# Substitutions in a minibinder against a viral tail assembly chaperone

The target is a viral tail assembly chaperone.

Target sequence: MAGVIDNVKAHFDSQEVKILDVPEWGDEEGPLKIYVKPLTLAESKRLYKMATNSDLEVMVNAIILKALDKDGKNLFTIADKPDFMHKADVGVISLVAADILGSIPSEDAEKF

Starting binder sequence: SKKIEKYIQQAKELVKKFIKEQKARLKAIENYTKNNKDKVGPEEFEDDLNFLIWPVVVAGKMFTYMYDYISRKLAEQIEKEAQ

The predicted pose of the binder on its target:
């Protein structure tokens, strides 16, 4: 392939997808599984720029932006935002958003 | 019971992770201030600090919500098992 940028993209694509289990949003078959890819620079910049609004809103935006199903399609859309803001438990939102924003993966947290 | 112990372990892990990450974020702010205070104009310095401080604030608020949630689930489970 033509350039070094293809190597940069290949490395990004090779990184593991995180799987989050969210029992609170699950059904009789088990917890909701959320698939999360690593943040791109554009996504990171967008999320931190949005952090000047409100802490709950930025957490909901991270979930809408990054939460995928097993096929790599977004689980939620912007149309779901009012329900997240007004009809969901902020504790569960915070647990999911913290894993998505990626400060430390859940496995690494157990090492400390 | 197993569920009570799981919630206690979750709370311990949350606190440990939070302390570690906040220390690292605060160290980054300290290093930036030491290295750049006299090298950039006051407006650029303030803008850079605001960008570095915001993750500290967001993480703190997320921690509060997460800890409160785990504490609620623990209290609910204790009450349930006492019946």
């Amino acid at each position: 392939m033509a350039g070094v940028i293809d190597n940069v993209k290949a490395h990004f694509d090779s990184q593991e997808v995180k799987i989050l289990d969210v029992p609170e949003w699950g059904d009789e078959e088990g917890p909701l599984k959320i698939y999360v890819k690593p943040l791109t620079l554009a996504e990171s910049k967008r999320l931190y720029k949005m952090a000047t609004n409100s802490d709950l809103e930025v957490m909901v935006n991270a979930i809408i932006l990054k939460a995928l199903d097993k096929d790599g399609k977004n689980l939620f859309t912007i149309a779901d935002k009012p329900d997240f803001m007004h009809k969901a438990d902020v504790g569960v939102i915070s647990l999911v958003a913290a894993d998505i924003l990626g400060s430390i993966p859940s496995e690494d947290a157990e090492k400390f | 019971s197993k569920k009570i112990e799981k919630y206690i372990q979750q709370a311990k892990e949350l606190v440990k992770k939070f302390i570690k990450e906040q220390k690292a974020r605060l160290k980054a702010i300290e290093n930036y201030t030491k290295n750049n205070k006299d090298k950039v104009g006051p407006e650029e310095f303030e803008d850079d600090l605001n960008f570095l401080i915001w993750p500290v604030v967001v993480a703190g608020k997320m921690f509060t919500y997460m800890y409160d949630y785990i504490s609620r689930k623990l209290a609910e489970q204790i009450e349930k098992e006492a019946q």

All structures and changes in binding described here are computed predictions, not measurements.

1. The predicted affinity of the E21D/K61V mutant sinks below that of the starting design, which remains the template. In the template, binder K61 on helix 2 lies against target D55 and forms a salt bridge with it, while binder E21 on helix 1 grazes target S103 and I104. Valine cannot keep that charge pair, but the mutant cannot be placed reliably on the target, so the cause is uncertain.

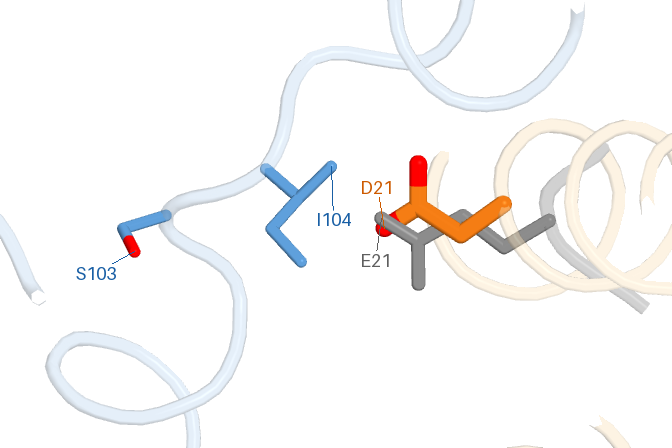
Binder E21D near target S103 and I104, with the old side chain gray, the new one orange and target residues blue. These views use one predicted model apiece and draw its polar contacts as dashes; the text follows the consensus of the predictions, so the two can differ.

2. Versus the template, R25L/Y65K is predicted to be the weaker binder. Binder Y65 on helix 2 rests on target M59 and V90, whereas binder R25 on helix 1 only brushes target S103. No dependable complex emerges for the mutant. A charged lysine plausibly suits this nonpolar patch less well than an aromatic ring, although R25L may also contribute.

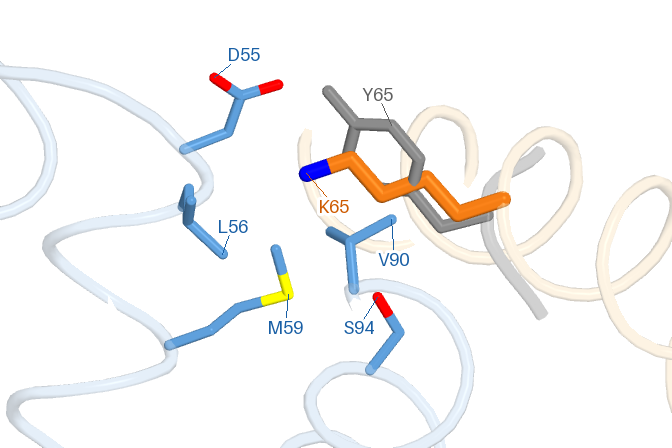
Binder Y65K laid onto the earlier design's pose, near target D55, M59, V90 and S94.

3. With A11G/W54R, the modelled association with the target improves. On helix 2, binder W54 simply leans on target A51. Its replacement, R54, hydrogen-bonds to the backbone of target Y48 and A51, packs against Y48 and forms a salt bridge with target D55. Arginine's long reach and charged, hydrogen-donating tip seem well suited here. Binder position 11 on helix 1 makes no lasting contact either way, though an indirect effect is possible. This mutant becomes the template.

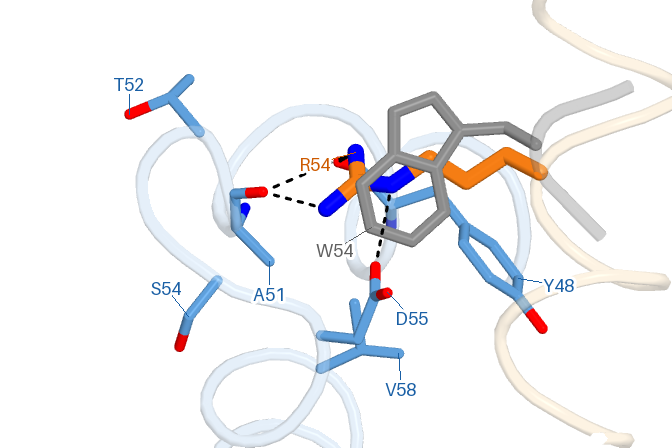
Binder W54R beside target Y48, A51 and D55.

4. A24K/R54S is expected to leave the binder less able to bind the target. Binder S54 still meets target Y48 but lacks arginine's backbone hydrogen bonds and salt bridge, a likely cost of its short, neutral side chain. On helix 1, A24K gives up faint contact with target S106 and A109. The binder also shifts, and its F51 now meets target S44.

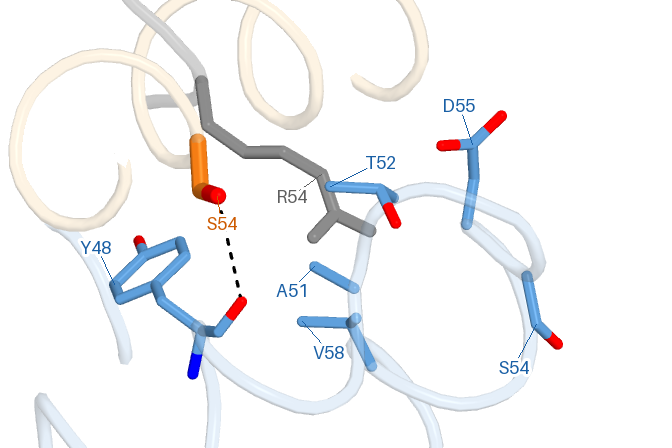
Binder R54S beside target Y48, A51 and D55.

5. For A28Y/M62S, computed affinity is lower than the template's. Binder M62 on helix 2 spans a largely nonpolar patch of target M59, S94, A97, A98 and L101. Serine only skims M59, S94 and A98, which suggests that it is too small and polar to cover this surface. On helix 1, A28Y loses a marginal contact with target A109.

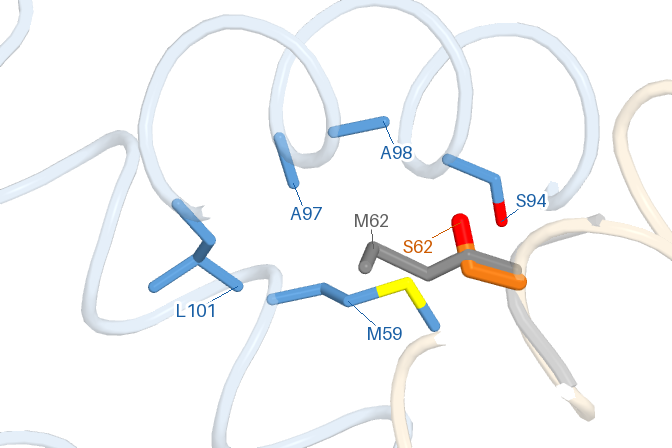
Binder M62S among target M59, S94, A97, A98 and L101.

6. The predicted affinity of N31W/M62T falls below the template's. Binder T62 packs against target M59, S94 and A98 but, unlike methionine, misses A97 and L101, so reach may again matter. On helix 1, N31W drops light contacts with target E110 and F112. The decline comes despite a new backbone hydrogen bond between binder M66 and target S94.

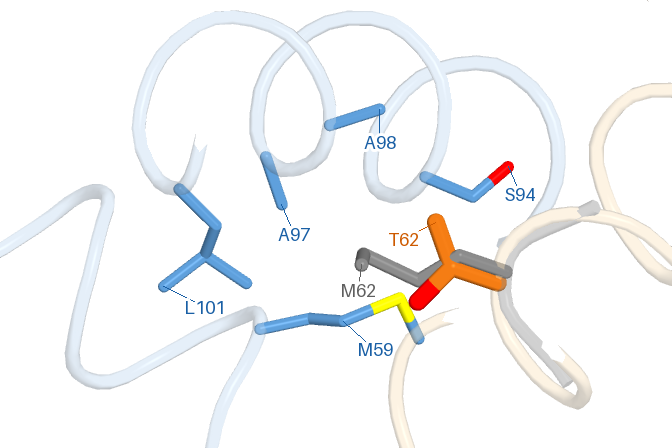
Binder M62T among target M59, S94, A97, A98 and L101.

7. Against the template, K20I/R25Q is modelled as the weaker binder. Both positions lie on helix 1, and neither engages the target consistently before or after substitution. The pair removes positive charge, but the contacts do not explain the result.

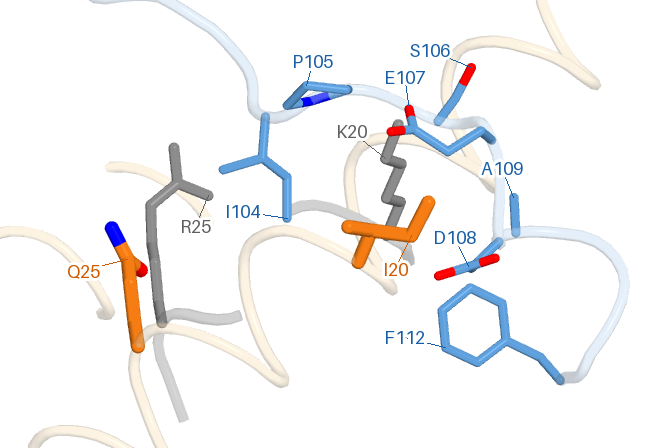
Binder K20I and R25Q, shown with target I104 through A109 and F112.

8. With K27Y/Y69M, the predicted association deteriorates. Binder Y69 on helix 2 hydrogen-bonds to target E24 and nestles against E24, D89, G91, V92 and L95. Methionine retains only the packing with G91 and L95, and the binder changes position. A flexible nonpolar chain apparently does just part of the work of tyrosine's ring and hydroxyl. Binder position 27 on helix 1 has no persistent contact in either form.

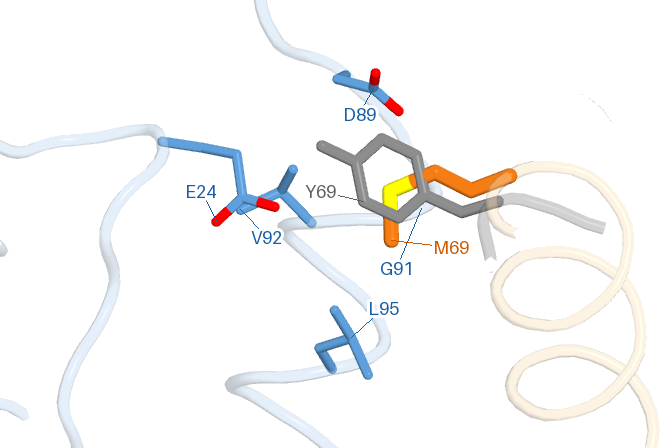
Binder Y69M near target E24, D89, G91, V92 and L95.

9. N31D/Y69K is predicted to leave the binder far less able to bind the target. Binder N31 has only glancing contacts with target E110 and F112, whereas binder Y69 is closely engaged around target E24 and L95. Losing the ring may cost more than lysine could recover from the nearby acids, but the mutant's placement is too uncertain to show this or to excuse N31D.

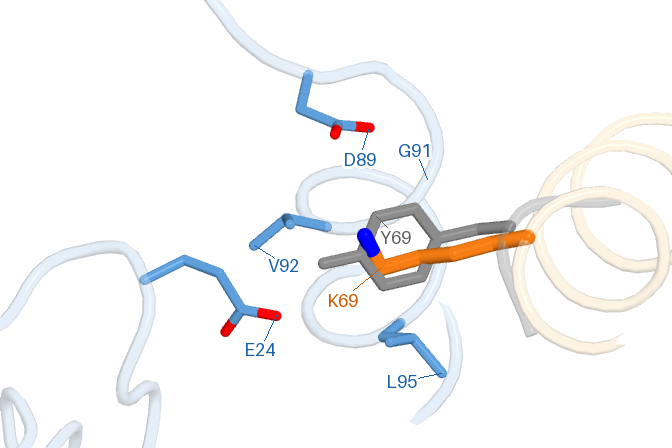
Binder Y69K near target E24, D89 and L95.

10. R25E/R54L has a lower computed affinity than the template. Binder L54 preserves packing against target Y48, but its hydrocarbon side chain can neither hydrogen-bond to the target backbone nor pair with target D55. As with serine, touching Y48 seems insufficient. Binder position 25 remains without a stable contact, though its charge reversal could also matter.

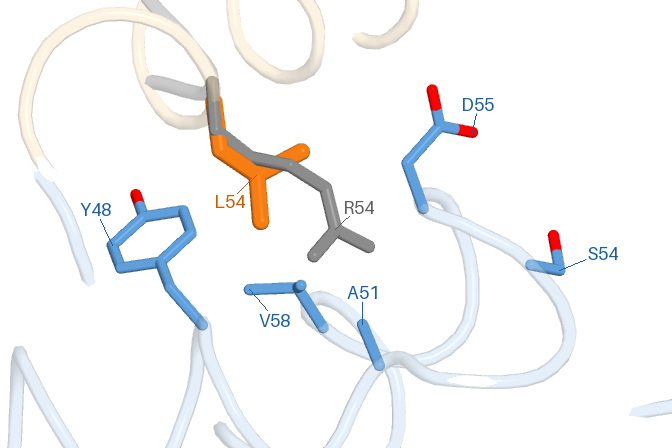
Binder R54L beside target Y48, A51 and D55.

11. The predicted affinity of R25N/K61F stays about level with the template's. Binder F61 trades lysine's salt bridge to target D55 for packing against target L56, while binder position 25 stays disengaged. The binder moves: its R54 loses the hydrogen bonds to target Y48 and A51, and binder V58 parts from target V58. New nonpolar contact may offset these losses. The template is unchanged.

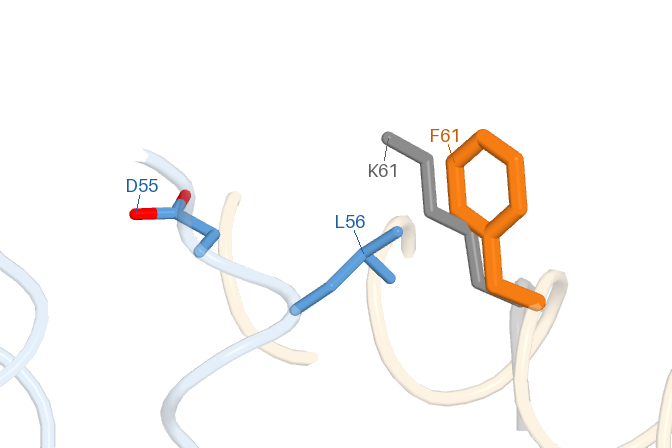
Binder K61F beside target D55 and L56.

12. Versus the template, R54V/M62L is predicted to be a much weaker binder. Valine cannot reproduce the polar bonds of binder R54 with target Y48, A51 and D55, and branched leucine may fit the patch around target A97 and L101 less well than methionine. No trustworthy bound structure is available, and the two effects cannot be separated.

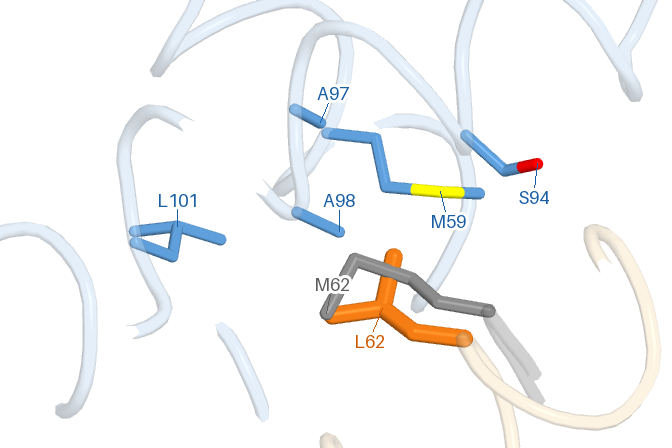
Binder M62L among target M59, A97, A98 and L101.

13. With A24Q/T33I, the modelled association roughly holds. Binder A24 grazes target S106 and A109, and glutamine grazes only S106. Binder position 33, also on helix 1, finds no regular partner as either residue. These peripheral sites appear to tolerate the pair, but neither substitution is carried forward.

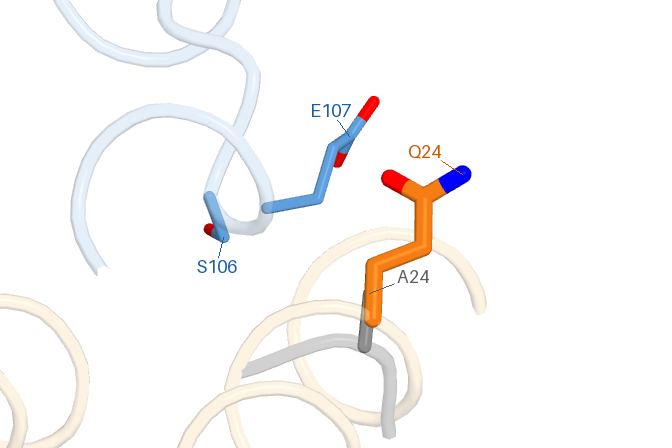
Binder A24Q near target S106 and E107.

14. Y65N/Y69S is expected to make the binder less able to bind. Binder N65 keeps contact with target V90 and adds packing and a hydrogen bond with target S94, but leaves target M59. Binder S69 scarcely reaches target G91 and loses the hydrogen bond to target E24. The new polar bond seems a poor exchange for the surface that the rings cover.

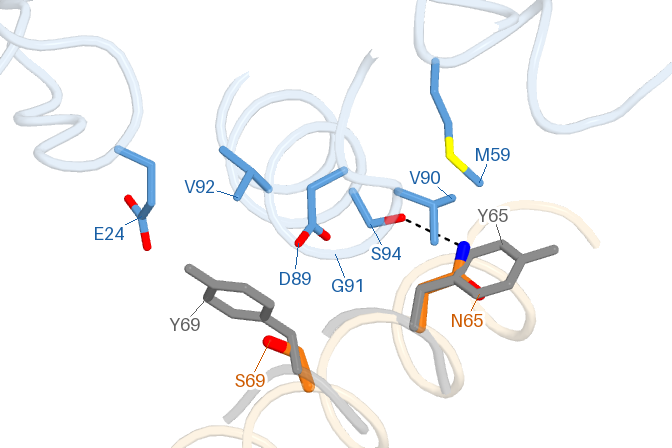
Binder Y65N and Y69S near target E24, M59, V90, G91 and S94.

15. For N36Q/P55R, computed affinity is far higher than the template's. Binder position 55 on helix 2 packs against target Y48 as either proline or arginine, and binder Q36, in a loop, begins to brush target F112. The clearer changes lie elsewhere: binder D48 gains a salt bridge with target K45, and binder F51 settles against target L41 and S44. Proline lacks the backbone hydrogen needed for regular helical bonding, so replacing it may let this stretch seat better, although neither substitution is tested alone. This mutant becomes the template.

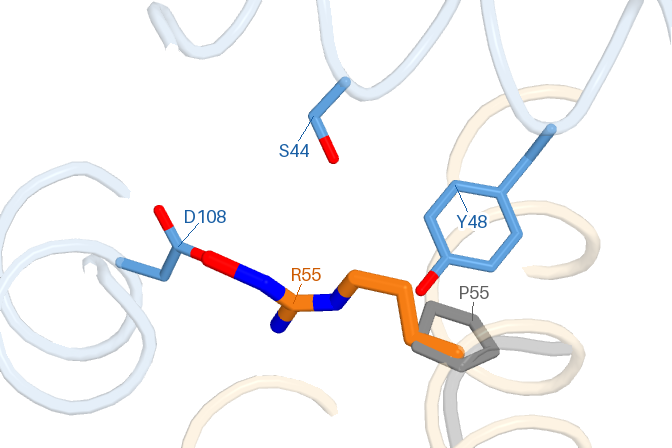
Binder P55R near target S44, Y48 and D108.

16. The predicted affinity of D47E/M66L drops below that of the new template. Binder M66 on helix 2 lies across target S94, L95 and A98, and the shorter leucine misses A98. Binder Y69 also loses its packing with target L95, and binder K17 its salt bridge with target D99, suggesting a disturbance that spreads. Binder position 47, on helix 2, has no settled contact either way.

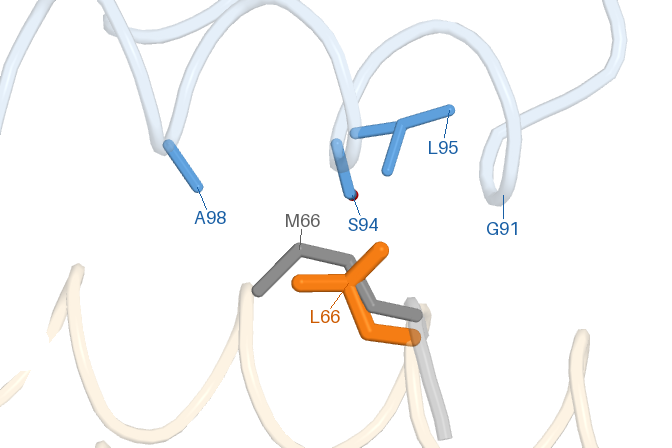
Binder M66L beside target S94, L95 and A98.

17. Compared with the template, V57A/Y69D is modelled as the weaker binder. Binder D69 gives up tyrosine's contacts and puts a negative charge near target D89, where repulsion is likely. Binder position 57 on helix 2 skims target D55 in both forms. Binder V58 and K61 gain packing against target M59, but the salt bridges to target D55 from K61 and to target D99 from binder K17 disappear, as does the contact of binder M66 with target A98.

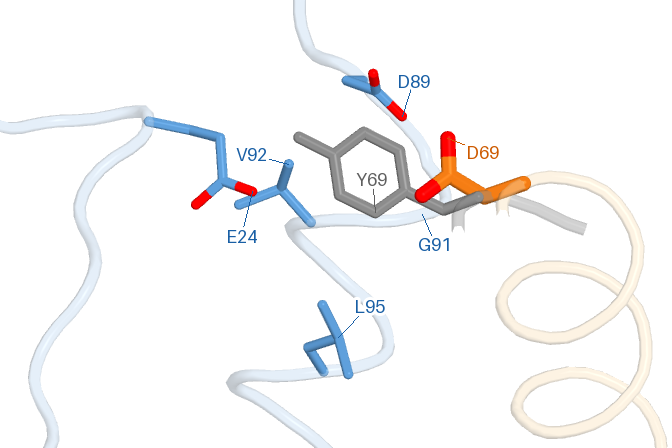
Binder Y69D near target E24, D89 and L95.

18. With N31Q/R54M, the computed association weakens. In this template, binder R54 hydrogen-bonds to the backbone of target S54 as well as Y48 and A51, and pairs with target D55. Methionine merely brushes Y48, so length without a polar tip seems inadequate. N31Q also sheds a slight contact with target F112, and binder Y65 no longer packs against target S94.

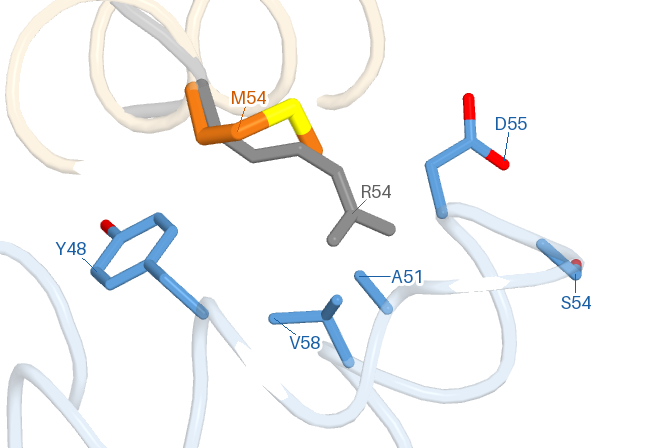
Binder R54M beside target Y48, A51, S54 and D55.

19. R54W/R72I is predicted to leave the binder about as able to bind as the template. Unlike in the starting design, binder W54 now hydrogen-bonds to the backbone of target Y48 and A51, and it spreads over target Y48, A51 through D55, and V58. R72I, on helix 2, removes a salt bridge with target D89, and binder positions 54 and 61 lose theirs with target D55. Broader packing may compensate, along with a new hydrogen bond from binder Y65 to target D55 and contact between binder E21 and target G102. The template is retained.

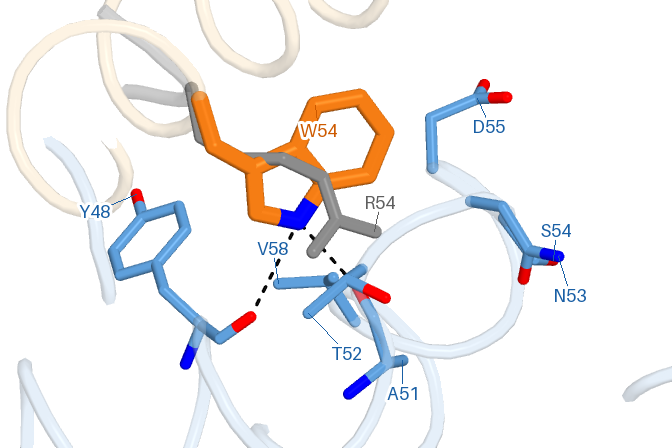
Binder R54W beside target Y48, A51 through D55, and V58.

The best design is mutant 15, which carries A11G/N36Q/W54R/P55R. It has a confidently modelled interface and is predicted to bind far better than the starting design.

Final binder sequence: SKKIEKYIQQGKELVKKFIKEQKARLKAIENYTKNQKDKVGPEEFEDDLNFLIRRVVVAGKMFTYMYDYISRKLAEQIEKEAQ

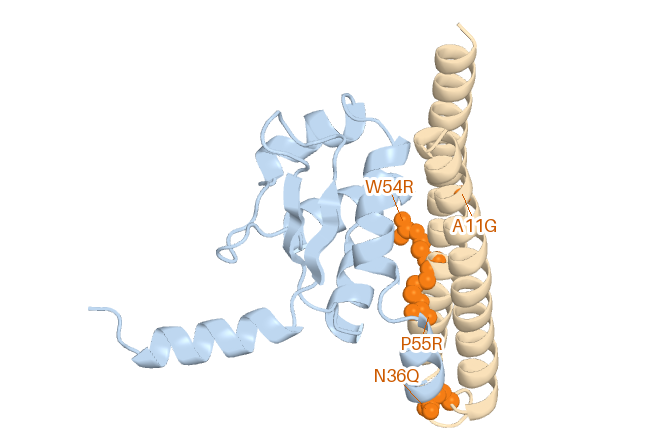
The final complex, with the target pale blue, the binder pale orange and the side chains that differ from the start as orange spheres.

The predictions favor a binder whose helix 2 carries most of the interface, though the preferences at single positions are inferred from paired substitutions. At binder position 54, they favor a large side chain that can donate hydrogen bonds to the backbone of target Y48 and A51. Arginine does this, and tryptophan can in some settings, while mutants with serine, leucine, valine or methionine fare worse. Arginine in place of proline at binder position 55, together with Q36, accompanies the largest predicted gain, with binder D48 pairing with target K45 and binder F51 covering target L41 and S44.

Further along helix 2, the predictions favor long, flexible methionines at positions 62 and 66 over the target surface around S94 and A98. They also favor tyrosines at 65, against target M59 and V90, and at 69, where the ring packs and the hydroxyl can reach target E24. Small polar residues at binder position 62, leucine at 62 or 66, and nonaromatic replacements for either tyrosine are best avoided, including an acid near target D89. The salt bridges of binder K61 and R72 appear replaceable when other contacts form. Helix 1 contributes less directly, with binder K17 meeting target D99 and binder Y32 meeting target F112, yet even substitutions at its noncontacting positions can lower predicted affinity.